# Reshaping a nanobody against GMP synthase

A phenylalanine on a helix was the landmark of our site on GMP synthase from Bacteroidota, with a tryptophan, several aliphatic side chains and a scattering of charges around it. Nobody measured binding here; every structure and outcome came from a prediction model.

Our target was: MSEKKHFRVAVLDMNKGHENQGIRSISEILKEFEEVYGVELQVATFEVRLNGELPDLSFDAYISSGGPGSPFDGLGMDWEQQFFQFIDKLVTYNKNNNNKKHLFLICHSFQLACRKFEVAKVIPRYSNAFGVFPVYLSEGGKLISLFMGLENPFYALDSRDWQVIDPDANRLDELGAIILAYEKERAKVAFDRCIMAIQFSPEIVGTQFHPEADPIGLQNYFGHLETKDIIVATHSKEKYENVIDSLAKPDRILITQKTILPNFLKAALNL

Our starting nanobody was: EVQLVESGGGLVQAGGSLRLSCVASGISLSDSVNAWYRQPPGNERDWVATIYRPFTGYADSVKGRFTVSRDNAKNTLYLQMNSLEPEDTATYYCWDEKNKIWGQGTLVTVSS

Computed backbone of the complex, before any changes:
């Protein structure tokens, strides 16, 4: 007879059926979490964008991945409407039940949540972002357990053509939502800092950056000739080299990968 | 009466240019995220371009060829389309994020 606690975790895959490093990285974090906390995790993956698959509310925790393309690609499509309805069901469930259900939203999913909750503007960047960047905690971010164990700033992988800016203070107040983190402040630019993390409710949190990013796995992935050529062509040789150098530094994304999603799971599973 | 009305579509030869307009009534486009989408025959709507204050962004397939702009005084969103290709053939729609409304569309046909 096992004495281990047993939990169910849903992974919402926003990658349209393509193999990707984000889903692999999430799976590795979940497996390590089992070992560290001595629990059993039953993990189910749902192909949200590819097949319109959404979990029911029987799971203990929900993690929604990043994905390709524009955060507006799903506008008017069934899969996006169903994804927003799932979030509504989860919010309603949490209002009516003591056994809360927790949701983490990564990158593409974070941008979708920002559109759904109407807490900020989701707009294109002037130039794409690709690299390992410092992330700065807000006063609210310093107070929550999600970031416990990280310095301020901490570092995360960020790859995007879109940004979340211009928060709606009234809408944030209506929801009880809290901005948790920002990008580095830029003195030369006459616009708001990009929002890098939001707590939409005590149970629902999202990040613009990739907290799941695995430095060793990404070094191998970016080192493949075809992948390197694509990155150099899309961004630059300089940006590619800076990312590779940053992945080798132990105080960059490795500590983030060991901290944020495990802290989320610890809170979500009451451990 | 709140609406977005696109115009400027038509038949054009490959390599040619068109300028689309989207006039808003009953709402203001200023302080909103505005976008152009297109729906090729028999396909889903695809994002084309977005504008918000000084920020603009474009789908990879149109970058360098298309330019989105907005005239707040005329309450009009524009899409300048240059170096048109047959693959640009679609019904083009404007979108206003603040009020969550679509225009009715304007057809662009690019012949080879």
């Amino acid at each position: 007879m096992s004495e281990k606690k047993h939990f169910r975790v849903a992974v919402l895959d926003m990658n349209k059926g393509h193999e990707n490093q984000g889903i692999r990285s999430i799976s590795e974090i979940l497996k390590e979490f089992e070992e560290v906390y001595g629990v059993e995790l039953q993990v189910a993956t749902f192909e949200v964008r590819l097949n319109g698959e959404l979990p029911d509310l029987s799971f203990d925790a929900y993690i929604s991945s990043g994905g390709p393309g524009s955060p507006f690609d799903g506008l008017g499509m069934d899969w996006e409407q169903q994804f927003f309805q799932f979030i509504d069901k989860l919010v309603t469930y949490n209002k009516n039940n003591n056994n809360k259900k927790h949701l983490f939203l990564i990158c593409h999913s974070f941008q979708l949540a920002c559109r759904k909750f109407e807490v900020a503007k989701v707009i294109p960047r002037y130039s794409n972002a690709f690299g390992v960047f410092p992330v700065y905690l807000s006063e609210g971010g310093k107070l929550i357990s999600l970031f416990m164990g990280l310095e301020n700033p901490f570092y995360a992988l960020d790859s995007r053509d879109w940004q979340v800016i211009d928060p709606d203070a009234n809408r944030l107040d209506e929801l009880g939502a809290i901005i948790l983190a920002y990008e580095k402040e830029r003195a030369k630019v006459a616009f708001d800092r990009c929002i890098m993390a939001i707590q939409f409710s005590p149970e629902i949190v999202g990040t613009q950056f990739h907290p799941e990013a695995d430095p060793i796995g990404l070094q191998n992935y970016f080192g493949h000739l075809e992948t390197k050529d694509i990155i150099v062509a899309t961004h630059s040789k300089e940006k590619y080299e800076n990312v590779i150098d940053s992945l080798a530094k132990p105080d960059r994304i490795l500590i983030t990968q060991k901290t944020i999603l495990p802290n989320f799971l610890k809170a979500a599973l009451n451990l | 009466e709140v609406q977005l009305v696109e115009s400027g579509g038509g038949l054009v030869q490959a390599g040619g240019s068109l300028r689309l307009s989207c006039v808003a009534s009953g709402i203001s486009l200023s302080d909103s995220v505005n976008a152009w989408y297109r729906q090729p025959p028999g396909n889903e709507r695809d994002w084309v371009a977005t504008i918000y204050r000084p920020f603009t962004g474009y789908a990879d397939s149109v970058k360098g060829r298309f330019t989105v702009s907005r005239d707040n005084a005329k309450n009009t969103l524009y899409l300048q389309m240059n170096s048109l290709e047959p693959e640009d053939t679609a019904t083009y729609y404007c979108w206003d994020e603040k009020n969550k409304i679509w225009g009715q569309g304007t057809l662009v046909t690019v012949s080879s």

Residues were numbered sequentially along each chain, without an antibody scheme. That phenylalanine was the target's F72. At the outset, the binder's framework lay against it and the target's L75 and W162, while CDR2 covered the target's K121 to Y126 stretch. Each round was compared with the best design so far, the working design.

## Round 1: T56->P/E97->R

The flag on T56->P/E97->R was a large predicted loss of affinity. The binder's T56, in CDR2, had grazed the target's P124 and R125, and its E97, in CDR3, had rested against the target's F72. The variant could not be placed reliably. Either the stiffer backbone or the reversed charge could have been responsible, and both mutations were dropped.

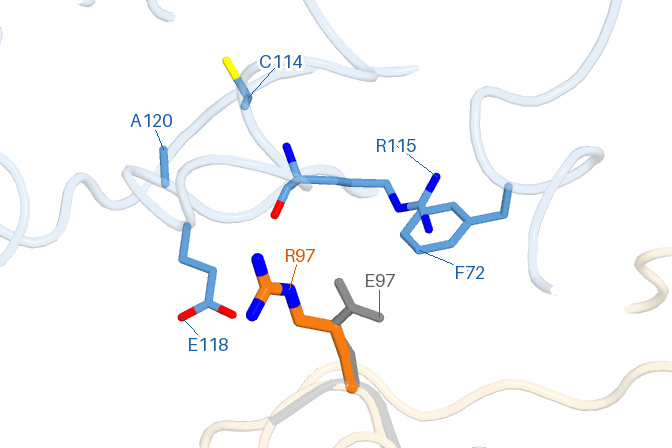
E97->R is shown on the earlier design's pose, with the old side chain gray, the new one orange, and target residues including F72, R115 and E118 blue. Only one of the repeated predictions is pictured each time, with dashes for its possible hydrogen bonds; some don't hold up in repeat predictions, and the text doesn't count them.

## Round 2: F55->R

What F55->R did to predicted binding was essentially nothing. In CDR2, phenylalanine had touched the target's I123, Y126, I165 and F191. Arginine kept the first two and made a salt bridge to the target's D192, apparently an even trade of nonpolar contact for charge pairing. The working design kept F55.

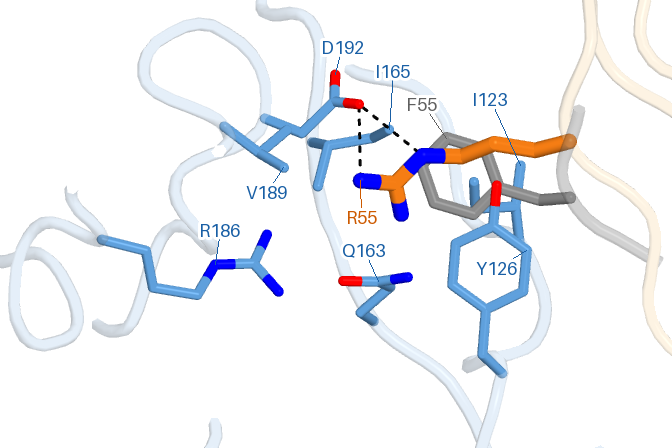
F55->R is shown among target residues including I123, Y126, I165 and D192.

## Round 3: D31->N

Relative to the working design, D31->N was predicted to bind far worse. This CDR1 aspartate had only brushed the target's K121, yet its neutral counterpart left the binder without a dependable pose. Perhaps the charge mattered, but so faint a contact did not explain so large a loss. D31 stayed.

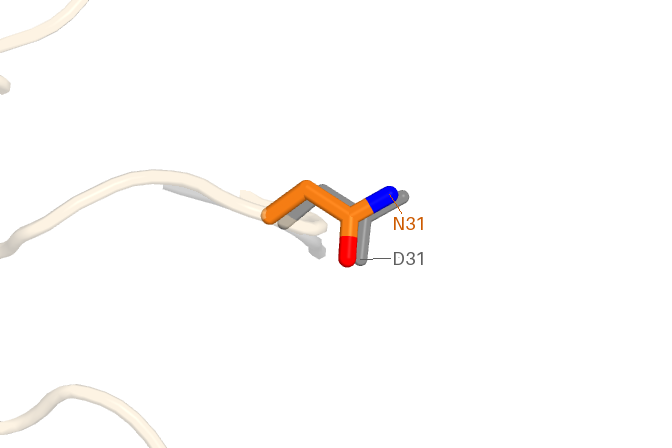
D31->N is shown with no target residue near enough to draw.

## Round 4: G57->Q

The binder bearing G57->Q outperformed the working design in the predictions. Glycine, in CDR2, had scarcely reached the target's P124, whereas glutamine lay against both P124 and W162, plausibly filling an empty space. The binder's W47 and F55 picked up contacts too, although F55 left the target's I165, and hydrogen bonds to the target's D166 and Y126 disappeared. Q57 was carried forward.

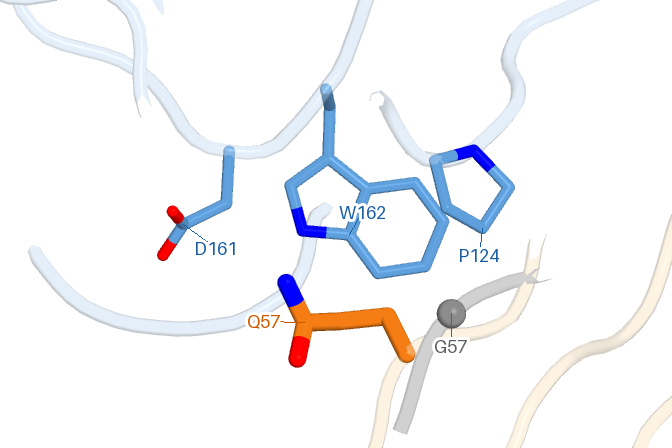
G57->Q is shown beside the target's P124, D161 and W162.

## Round 5: P54->D

With P54->D in place, the modelled binder engaged the target better than the working design did. The CDR2 proline had leaned on the target's Y126 and F191; aspartate stayed against Y126 and hydrogen-bonded to it. The binder's Y52 regained its bond to the target's D166, and its V33 settled against the target's K121. The benefit might have come from these contacts or from freeing the loop of proline's constraint. D54 was kept.

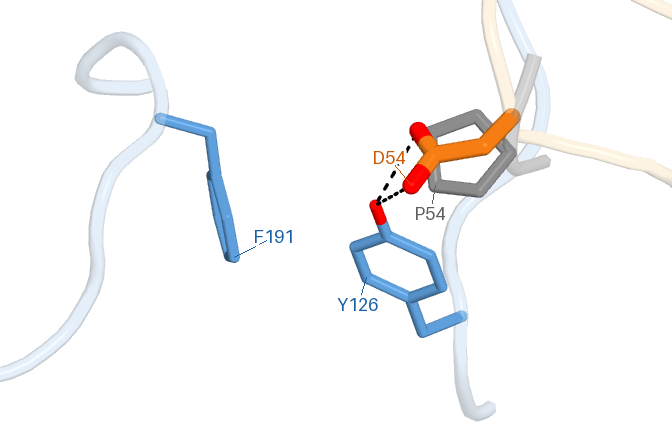
P54->D is shown with the target's Y126 and F191.

## Round 6: T56->A

Due to T56->A, the computed interaction was reinforced. Alanine, like threonine, only skimmed the target's P124 and R125, and the binder's D54 actually lost its hydrogen bond to the target's Y126. The contacts offered no explanation for the gain. A56 joined the working design.

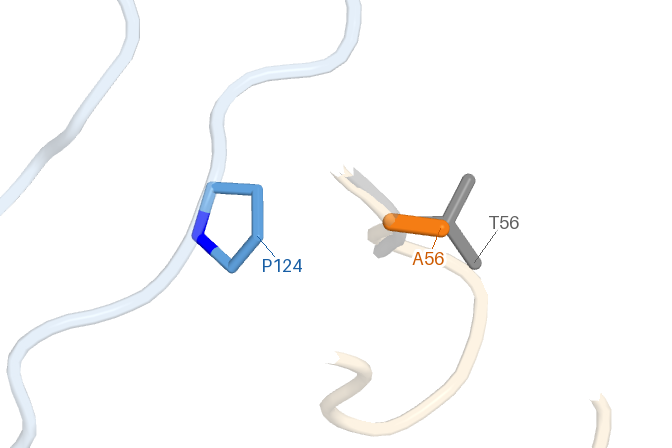
T56->A is shown next to the target's P124.

## Round 7: E97->L

E97->L was flagged for a steep fall in predicted affinity. By now the binder's E97 formed a salt bridge with the target's R115. Leucine had no charge to offer that arginine, which may be why no convincing pose emerged. The glutamate remained.

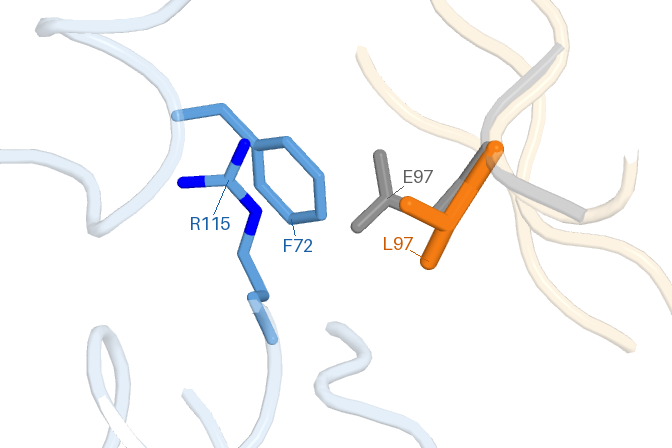
E97->L is overlaid on the earlier design's pose, with the target's F72 and R115.

## Round 8: F55->R

What F55->R did to modelled binding this time was improve it. Arginine gave up phenylalanine's contacts with the target's I123 and F191, held on to P124, R125 and Y126, and again paired with D192. The binder's D54 recovered its hydrogen bond, while its Y52 lost the one to the target's D166.

So a mutation that had been neutral in round 2 was now carried forward. Three neighbouring CDR2 residues had changed in between, and the remodelled loop presumably suited arginine better.

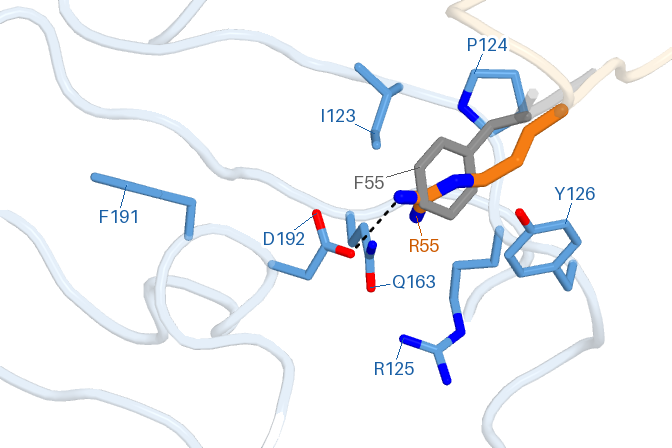
F55->R is shown with target residues including P124, R125, Y126 and D192.

## Round 9: D31->W/T50->L

Relative to the working design, D31->W/T50->L was expected to bind much more weakly. The binder's D31 now had a salt bridge to the target's K121, and its T50, in CDR2, nestled among the target's F72, P124 and W162. The variant had no trustworthy placement. Lost charge and crowding were both plausible causes, but this round could not separate them, and neither mutation was kept.

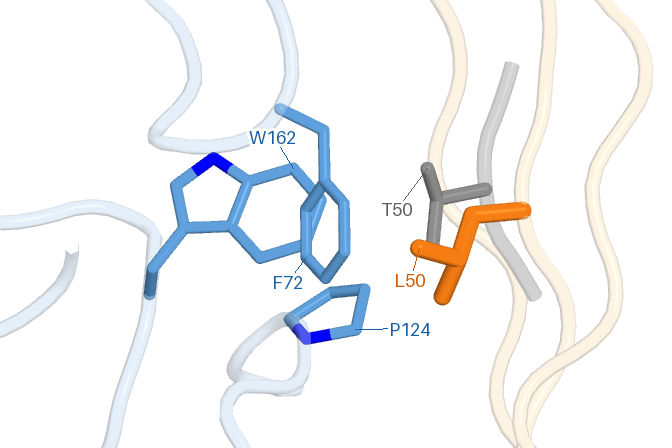
T50->L is shown among the target's F72, P124 and W162.

## Round 10: E97->Y

The binder bearing E97->Y fell far short of the working design in the predictions. In principle, tyrosine could stack against the target's F72 or R115, but it could not reproduce glutamate's salt bridge to R115, and the pose became uncertain. E97 stayed. Together with the leucine result, this suggested that the position needed negative charge.

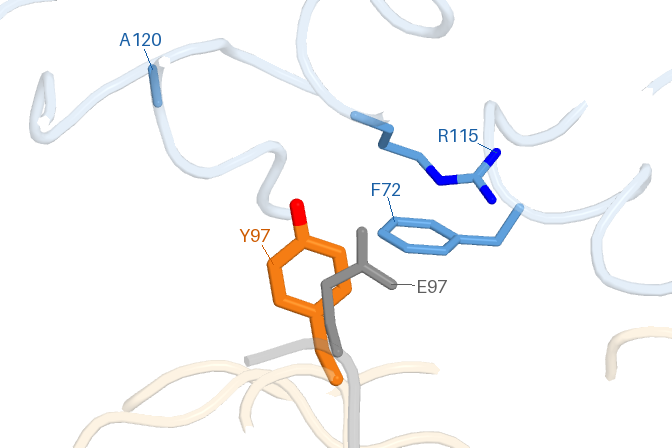
E97->Y is overlaid on the earlier design's pose, near the target's F72, R115 and A120.

## Round 11: N34->L/K100->R

With N34->L/K100->R in place, the target was predicted to be held better than by the working design. Binder position 34, in CDR1, had no consistent target contact before or after. In CDR3, lysine had simply rested against the target's E118, while arginine added a salt bridge to it and a hydrogen bond to the backbone of the target's R115. The binder's E97 also came back against the target's F72.

Arginine's broad charged tip, able to reach two partners at once, offered the visible explanation, but leucine could have helped from within the nanobody. Both went forward.

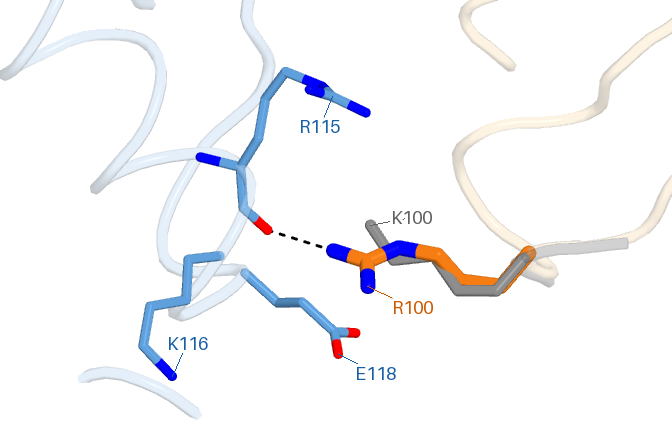
K100->R is shown with the target's R115, K116 and E118.

## Round 12: Q57->S

After Q57->S, the computed interaction was essentially undisturbed. Glutamine had by now added a hydrogen bond to the backbone of the target's D161. Serine lost touch with D161 but still met P124 and W162, which suggested that covering those two was what counted. The working design retained Q57.

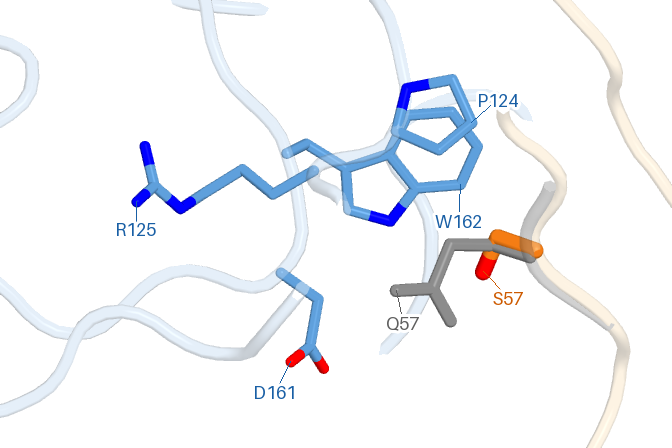
Q57->S is shown beside the target's P124, R125, D161 and W162.

## Round 13: D31->N

The flag on D31->N was, once more, a large predicted affinity loss. Aspartate had paired with the target's K121, despite sitting near the like-charged D166. With asparagine the binder shifted, and the new side chain hydrogen-bonded to the backbone of the target's D173. The binder's R55 left the target's P124, and its Q57 lost the bond to the target's D161. The charge therefore seemed to help hold the pose, and D31 stayed.

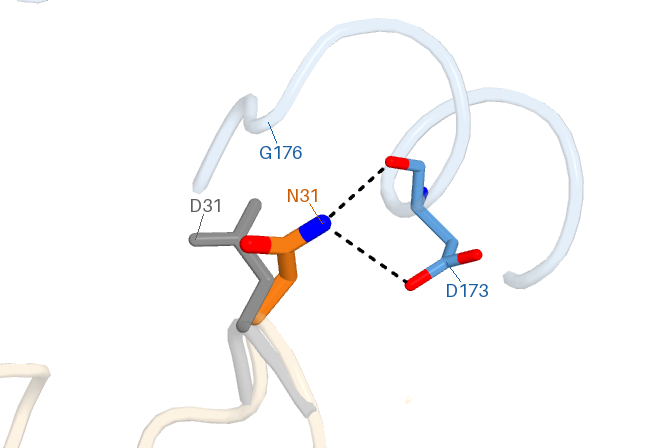
D31->N is shown with the old binder laid onto the new pose, near the target's D173 and G176.

## Round 14: R53->H/D54->M

What R53->H/D54->M did to predicted binding was next to nothing. In CDR2, R53 had only grazed the target's D192, and histidine found no lasting contact. Methionine gave up aspartate's hydrogen bond and hardly met the target's Y126. Unless the two mutations offset each other, round 5 may have owed more to removing proline than to that bond. Neither was adopted.

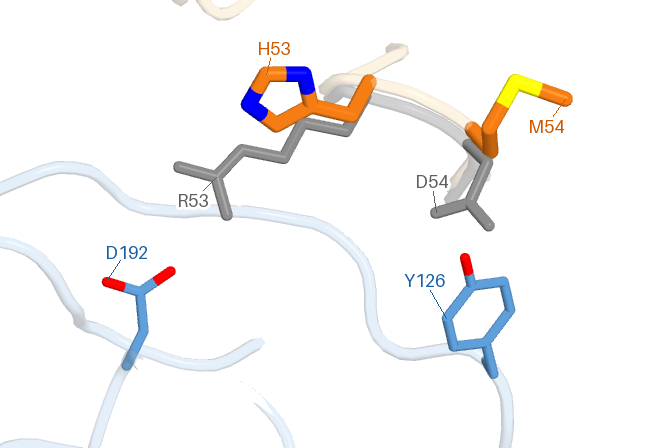
R53->H/D54->M is shown with the target's Y126 and D192.

## What the predictions favored

The best design was the one from round 11, carrying N34->L/P54->D/F55->R/T56->A/G57->Q/K100->R. It was predicted to bind far better than the start, with a confidently modelled interface.

Its sequence was: EVQLVESGGGLVQAGGSLRLSCVASGISLSDSVLAWYRQPPGNERDWVATIYRDRAQYADSVKGRFTVSRDNAKNTLYLQMNSLEPEDTATYYCWDEKNRIWGQGTLVTVSS

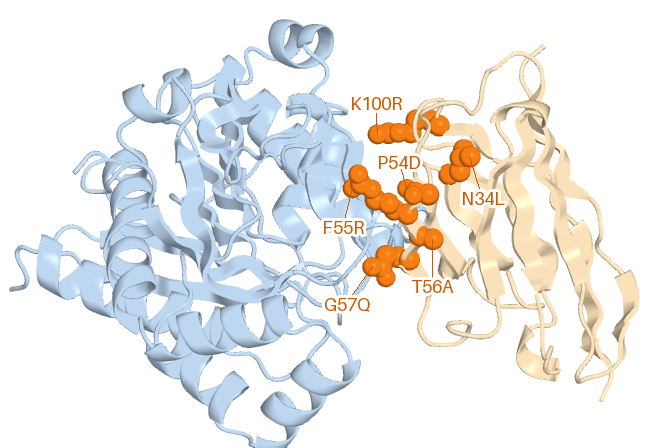
The whole final complex is shown with the target pale blue, the binder pale orange, and side chains that differ from the start as orange spheres.

So what did this target want? The modelled core was largely aromatic and nonpolar: the binder's V33, Y37, W47, T50, W95 and W102 covered the target's F72, L75 and W162, and its Y52 lay on the target's K121 and I123. None of those binder residues was tested alone.

In CDR2, the predictions favored aspartate over proline at 54, alanine over threonine at 56, and glutamine or serine at 57 to reach the target's P124 and W162. In that setting they preferred arginine at 55, along the target's I123 to Y126, although its salt bridge to D192 was absent from the final model.

Around the core, they favored complementary charges: the binder's D31 for the target's K121, its E97 for R115 and, less certainly, its R100 for E118. The clearest thing to avoid was giving up either of those two acids, since every variant that did so was predicted to bind far worse.